A surface that sets hydrocarbon beside carboxylates poses a double problem: a binder must shield the first from water while leaving the second solvated or paired. The OCT domain of the GTPase Obg from Ureaplasma urealyticum serovar 10 offered such a site, and a nanobody was varied against it.

Target sequence: TPKNKELDKTIKIVKVDDHFFEVFGEYLKYWVHRIPLKTQDNLIRFNQKLQSINFNQQLLQAGAIAGDSIKIYDITLEFEE

Starting nanobody: EVQLVESGGGLVQPGGSLRLSCAASGFTSKIHRMGWFRQAPGQEREFVALIRIKRGTTDYEDSAKGRFTISRDNAKNTVYLQMNSLKPEDTGVYFCAAVSVKFVLSDMWFYWGQGTQVTVSS

In silico complex, binder last:
Amino acid sequence: TPKNKELDKTIKIVKVDDHFFEVFGEYLKYWVHRIPLKTQDNLIRFNQKLQSINFNQQLLQAGAIAGDSIKIYDITLEFEE
Amino acid sequence: EVQLVESGGGLVQPGGSLRLSCAASGFTSKIHRMGWFRQAPGQEREFVALIRIKRGTTDYEDSAKGRFTISRDNAKNTVYLQMNSLKPEDTGVYFCAAVSVKFVLSDMWFYWGQGTQVTVSS
């Protein structure tokens, strides 16, 4: 049924610069637009969504290191590894 | 929750040195970044230095480079700010701050200490 459709959790990571990555994906697009990231609690919630897709390891495999900027659609976050 | 307590502030003459300490307690295993900020009377709080816990990498505001060193004692969940060649413009309340998530807005910090006063005066 439409209510039970799961979002595609695959992502594409594009290295834009030595310290700047863009990331795309249906799951990330859905959650970044639904969780306002300007409060501590919501950022913790968003980090839990990122953890559920092993986002940290995928960034490390793509060459990201602590301090790099990660753009997820309209939002840019700093990676703390 | 994480609590941060600063110490080591005081009165010192220009050219002198101070070492600030920031002790973290509570759920400290979740801390990924710690840093120091300072605030002079009538001024906005400004970034001084940070250390990222996993690899120990550091970053500094331009005026602090070469004079200040941030470091960490892994065994005690304590971060230090060694301040050398102090100038009157370094005067202010120094705050410790920490972040407990791996992906964060660059200007967002989750936990703050109460601050320690540093006064550089003849």

Numbering runs sequentially along each chain and follows no antibody convention. All structures and binding outcomes here were predicted by a model, not measured.

The target's helices supplied L43, I44, L50, F55 and L59, while a neighboring strand carried L77, E78 and F79 and led into the acidic tail, E80 and E81. The nanobody's CDR3 lay along the strand and helices, and arginines from CDR1 and CDR2 faced the glutamates. Each trial mutated the reference, meaning the best design so far, and was compared with it.

## Trial 1: R55G and F110D

With R55G and F110D in place, predicted binding was far weaker than for the reference. Binder R55 had formed a salt bridge with target E81, and F110 had rested against target Q40, L43 and I44. A carboxylate plausibly suited that largely nonpolar patch poorly, but the mutant could not be placed reliably and neither mutation was isolated. Both were discarded.

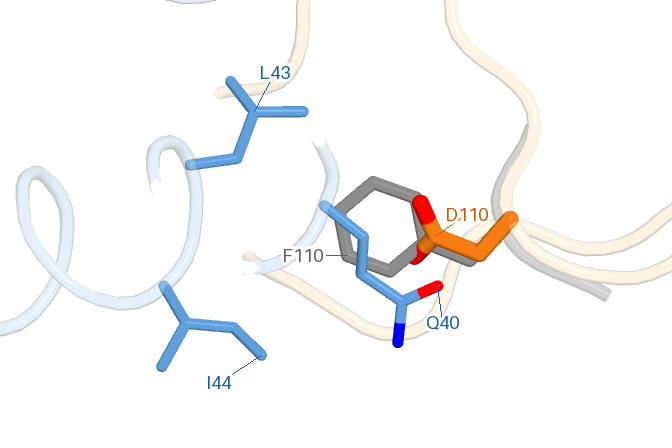
F110D beside target Q40, L43 and I44, with the old side chain gray, the new one orange and target residues blue. These views use one predicted model apiece and draw its polar contacts as dashes; the text follows the consensus of the predictions, so the two can differ.

## Trial 2: L105W and M108F

On introducing L105W and M108F, predicted binding went down sharply. Binder L105 had touched target L77, and M108 had touched target K38. One or both rigid replacements may have had the wrong shape, though no dependable complex emerged to show it. The reference stood.

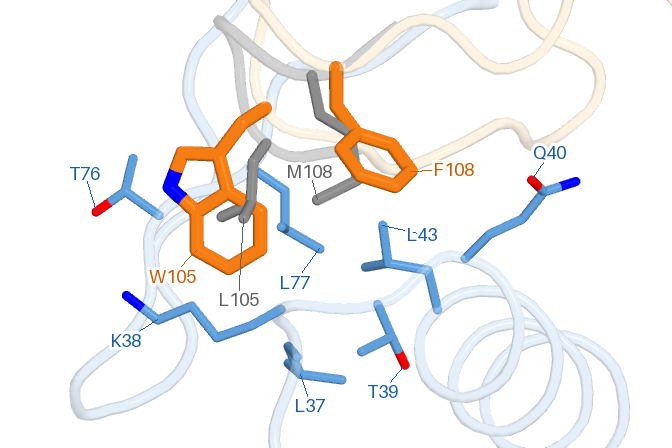
L105W and M108F near target K38, L43, T76 and L77.

## Trial 3: F103V

Here F103V greatly lowered predicted binding and was rejected. Binder F103 had sat among target L50, F55, L59, L77 and F79, with its backbone hydrogen-bonded to target N47. The mutant's position was uncertain, but valine was probably too short to fill this pocket between helices and strand.

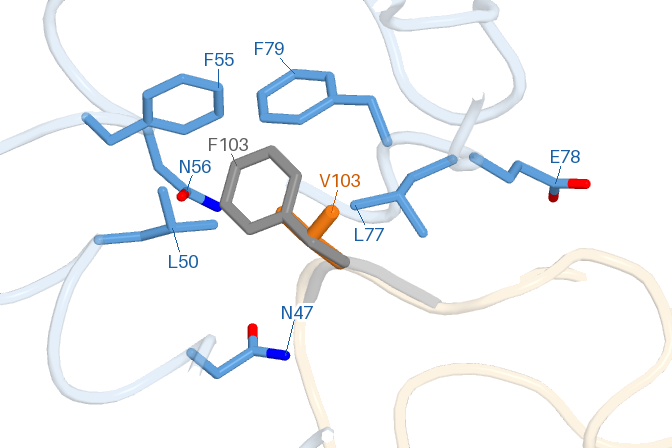
F103V among target N47, L50, F55, L77 and F79.

## Trial 4: H32K and V101L

With H32K and V101L in place, modelled binding was stronger, and this design became the reference. In CDR1, H32 had only grazed the target's tail, whereas K32 lay against target E80. In CDR3, L101 met target L43, I44 and N47, as valine had. Either charge complementarity or fuller coverage of the helix could have accounted for the gain.

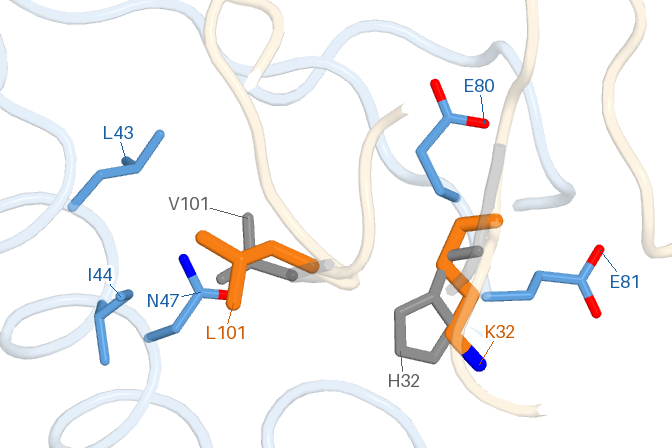
V101L and H32K with target L43, I44, N47, E80 and E81.

## Trial 5: R33N and M108H

After R33N and M108H, computed binding fell steeply, and neither was kept. Binder R33 had paired with target E78 and E80, salt bridges that neutral asparagine could not form. Binder M108 had lain against target K38 and T39. Lost charge pairing was a likely cause, but with no trustworthy structure, and histidine introduced too, it remained an inference.

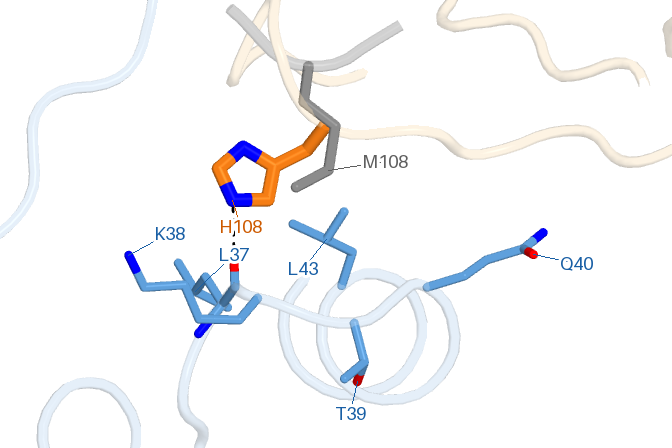
M108H near target K38, T39, Q40 and L43.

## Trial 6: L105Y

Here L105Y raised predicted binding and was carried forward. The binder's tyrosine preserved leucine's contact with target L77, reached target L43 and hydrogen-bonded to the backbone of target L37, while binder F110 lost touch with L43. A ring with a polar tip apparently suited this spot, where nonpolar side chains adjoined accessible backbone.

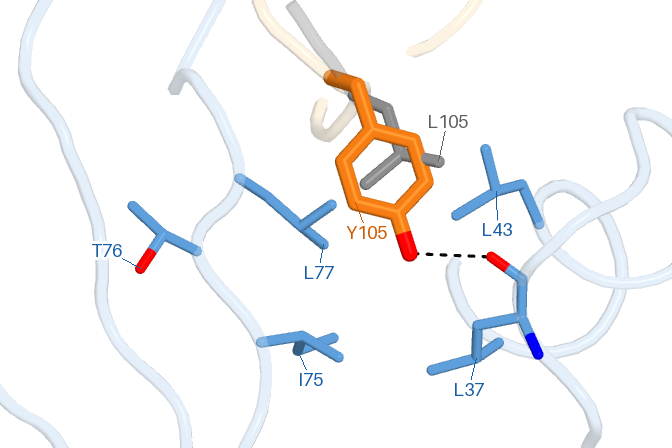
L105Y with target L37, L43 and L77.

## Trial 7: K54S and M108Y

With K54S and M108Y in place, modelled binding was weaker, so the reference stood. In CDR2, S54 retained lysine's contact with target E81. Binder Y108 touched target L43, as methionine had, and added a hydrogen bond to target Q40. However, binder Y105, S106 and F110 parted from target L43, E78 and I44, respectively, suggesting that the new bond came at a cost to neighboring packing.

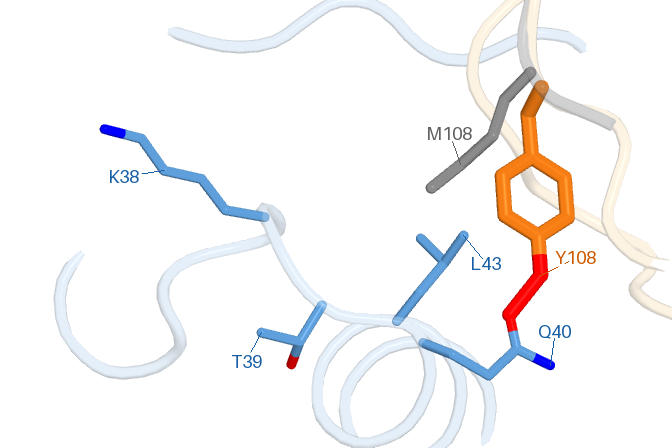
M108Y beside target K38, T39, Q40 and L43.

## Trial 8: R52Y

Following R52Y, predicted binding dropped sharply, and the mutation was discarded. From CDR2, R52 had lain across target A66 and G67 and formed salt bridges with target E78 and E80. Tyrosine offered bulk without charge, which probably explained why no reliable binding arrangement emerged.

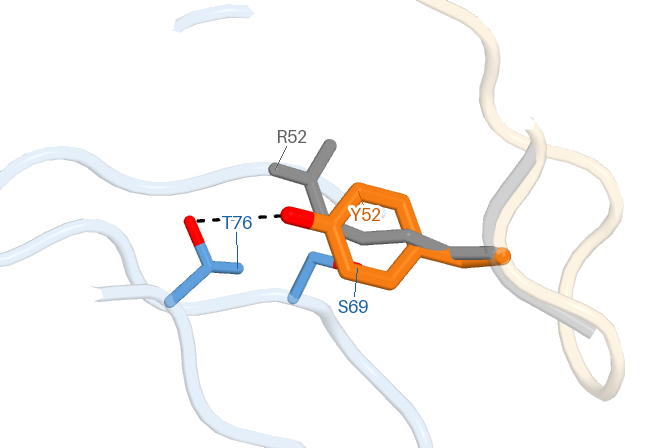
R52Y near target S69 and T76, with the old binder laid onto the new pose.

## Trial 9: K54S

Here K54S alone kept predicted binding steady and was not adopted. Serine, like lysine, touched target E81, so the charge seemed dispensable. Binder Y105 lost its hydrogen bond to target L37 without evident cost, a caution against crediting that bond alone for trial 6. The result also pointed to M108Y as the liability in trial 7.

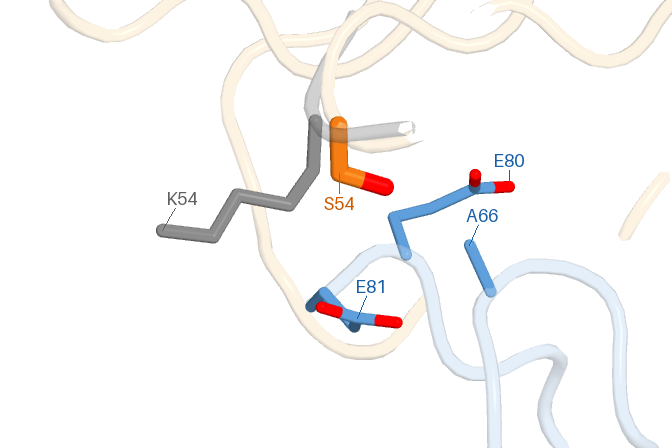
K54S near target A66, E80 and E81.

## Trial 10: K54S and R55G

With K54S and R55G in place, computed binding was about the same, and the reference was retained. Glycine gave up binder R55's contact with target I65 and its salt bridge to target E81, while binder S54 and K32 gained hydrogen bonds to E81. That terminal salt bridge thus appeared replaceable, making F110D the likelier cause of the loss in trial 1.

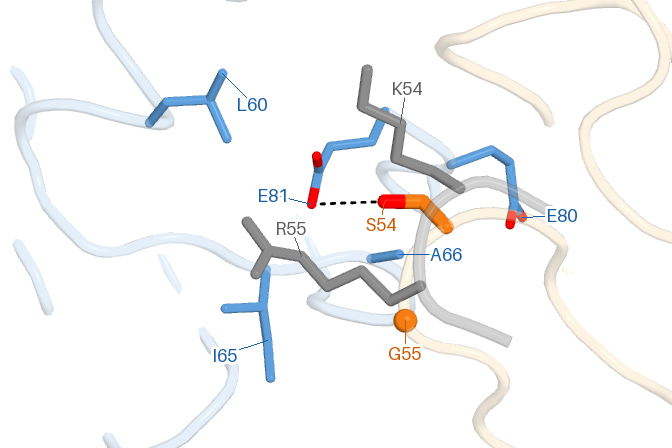
K54S and R55G with target I65, A66, E80 and E81.

## Trial 11: L101Q and M108H

On introducing L101Q and M108H, predicted binding went far down, and both were dropped. Binder L101 had covered target L43, I44 and N47, with M108 also against L43. Polar replacements may have been costly to bury there, but no credible complex was obtained. M108H had also been present in trial 5, so it could have contributed to both losses.

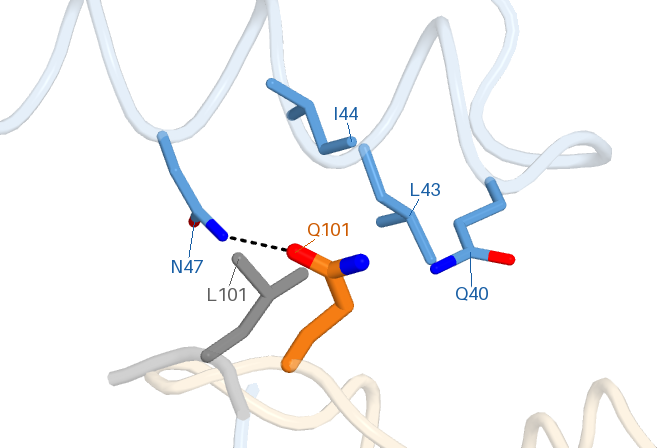
L101Q beside target Q40, L43, I44 and N47.

## Trial 12: S100T and K102P

Here S100T and K102P raised predicted binding slightly, giving a new reference. Binder position 100 made no lasting target contact before or after. Binder P102 shed lysine's contacts with target N56 and E81 but kept the main-chain hydrogen bond to target E80. Proline may have stiffened CDR3 in its bound shape, although the contacts did not explain the gain and threonine's share was unknown.

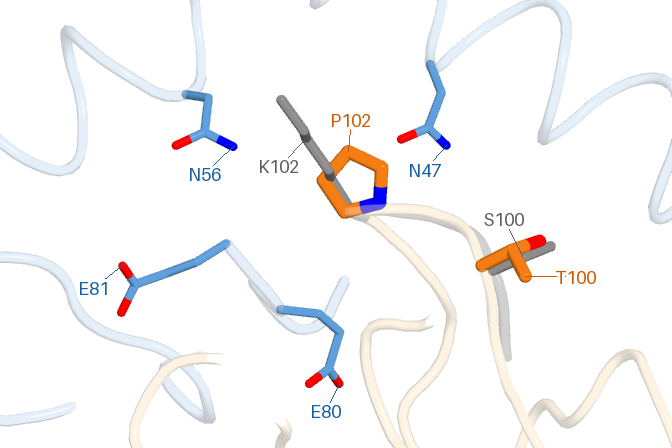
K102P and S100T with target N47, N56, E80 and E81.

## Trial 13: K32Y and R55H

With K32Y and R55H in place, modelled binding roughly matched the reference, which was kept. Binder Y32 still lay against target E80 and E81 but lacked lysine's hydrogen bond to the E81 backbone. Binder H55 hydrogen-bonded to E81 in place of arginine's salt bridge, and binder K54 took up the ion pair, perhaps compensating.

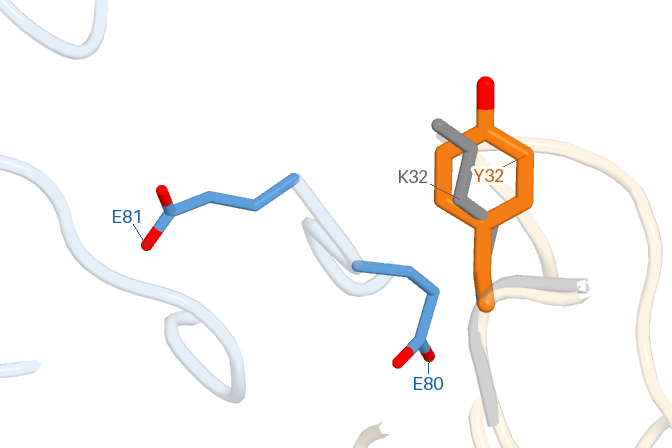
K32Y beside target E80 and E81.

## Trial 14: L101E and F110Y

After L101E and F110Y, predicted binding went down, and neither was retained. Binder E101 kept leucine's neighbors, target L43, I44 and N47, while Y110 added target L43 to the existing contact with Q40. A carboxylate pressed against hydrocarbon loses water without gaining a partner, a plausible penalty, though F110Y could not be cleared.

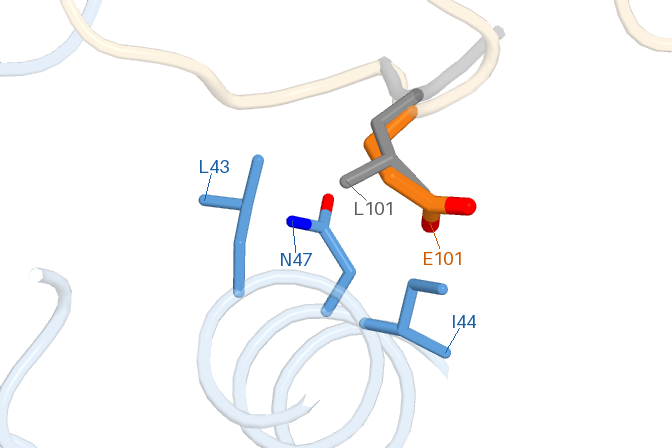
L101E against target L43, I44 and N47.

## Trial 15: P102N and S106R

Here P102N and S106R lowered computed binding and were set aside. Binder N102 preserved the main-chain bond to target E80, and R106 formed a salt bridge with target E78, which serine had merely touched. Elsewhere, binder K32 let go of target E81 and M108 of target L43. A looser loop, or crowding of arginines around E78, may have outweighed the new ion pair.

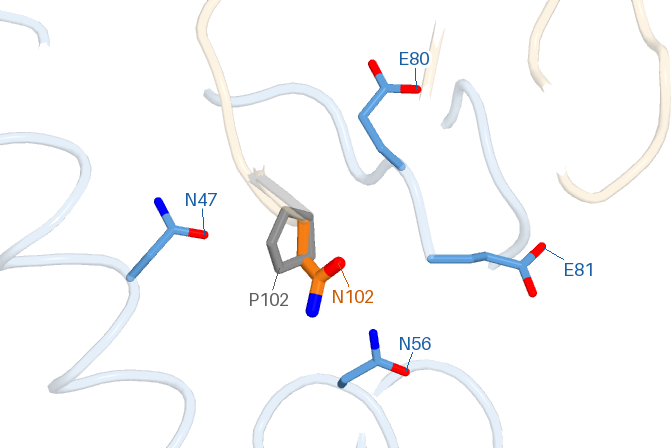
P102N near target N47, N56, E80 and E81.

## Trial 16: V104Y

With V104Y in place, predicted binding was far weaker, and valine stayed. The binder's main-chain bond to target E78 survived, but the side chain left target L43 and hydrogen-bonded to target E78 and E80. Binder R52 also lost its contacts with target A66 and G67. Tyrosine seemingly sacrificed nonpolar packing to intrude on glutamates already paired with arginines.

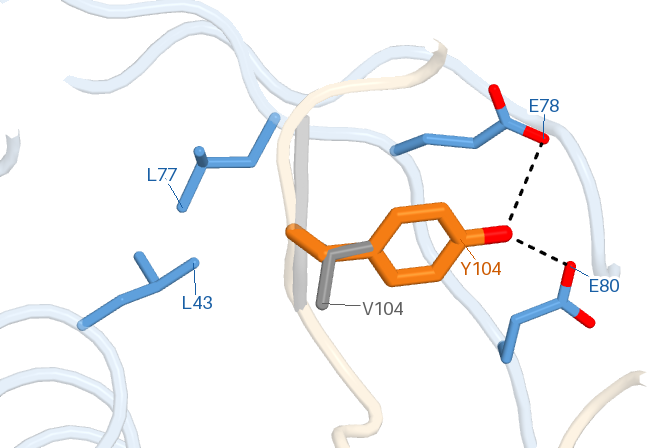
V104Y among target L43, L77, E78 and E80.

## Trial 17: K32Y

Following K32Y alone, modelled binding stayed put, as did the reference. The binder's tyrosine again touched target E80 and E81 without lysine's hydrogen bond to the backbone. A positive charge at this position therefore appeared unnecessary.

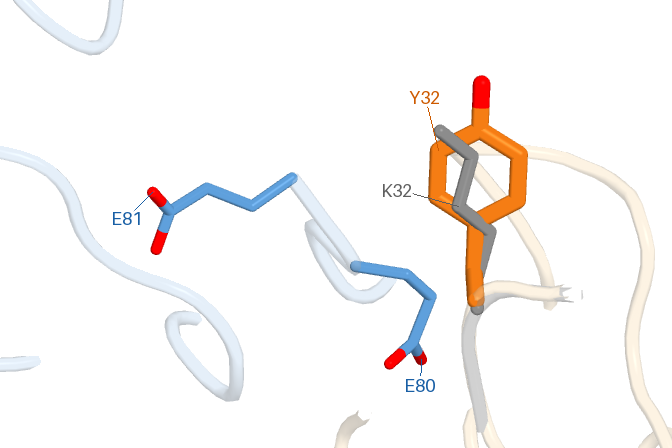
K32Y next to target E80 and E81.

## Trial 18: K54S

Here K54S raised predicted binding slightly and was adopted. Binder S54 touched target E81 just as lysine had, so the contacts offered no explanation. The same mutation had been neutral before S100T and K102P, suggesting a marginal or context-dependent benefit.

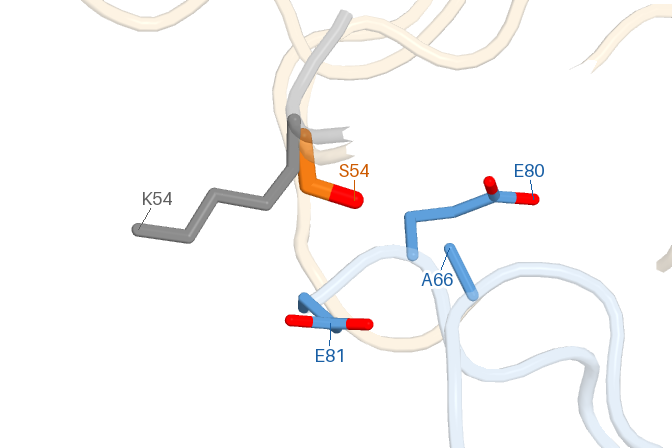
K54S alongside target A66, E80 and E81.

## The final design and what the site favored

The best design came from trial 18 and carried H32K, K54S, S100T, V101L, K102P and L105Y. It was predicted to bind far better than the starting nanobody, with a confidently modelled interface.

Final sequence: EVQLVESGGGLVQPGGSLRLSCAASGFTSKIKRMGWFRQAPGQEREFVALIRISRGTTDYEDSAKGRFTISRDNAKNTVYLQMNSLKPEDTGVYFCAAVTLPFVYSDMWFYWGQGTQVTVSS

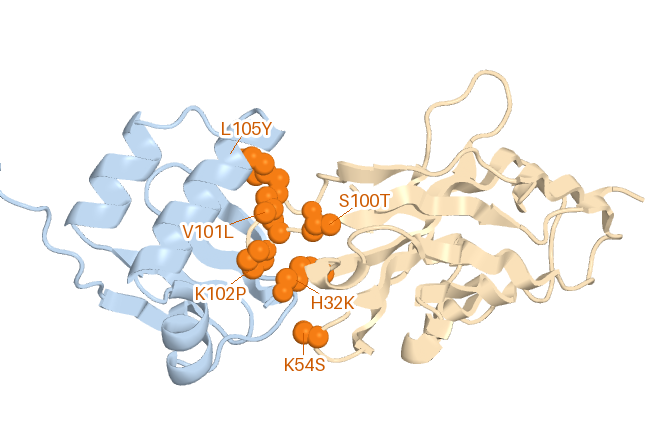
The whole final complex, with the target pale blue, the binder pale orange and side chains that differ from the start as orange spheres.

The predictions favored a largely nonpolar CDR3 whose backbone, at P102 and V104, paired with target E80 and E78. They called for a large hydrophobic ring at binder position 103, a compact aliphatic residue at 104, and tyrosine at 105 between target L37 and L77. The best designs also covered the target's helix with L101, M108 and F110, although those positions were only changed in paired mutations.

On the acidic side, the predictions favored binder arginines at 52 and probably 33, facing target E78 and E80. Binder positions 32, 54 and 55, around the target's terminal E81, accepted neutral residues. The changes to avoid were shrinking binder F103, removing the central arginines and placing tyrosine at 104 or 108, and, less certainly, putting polar residues at 101 or an acid at 110. New hydrogen bonds and salt bridges did not improve predicted binding in the variants that gained them at 104, 106 or 108 while losing packing nearby.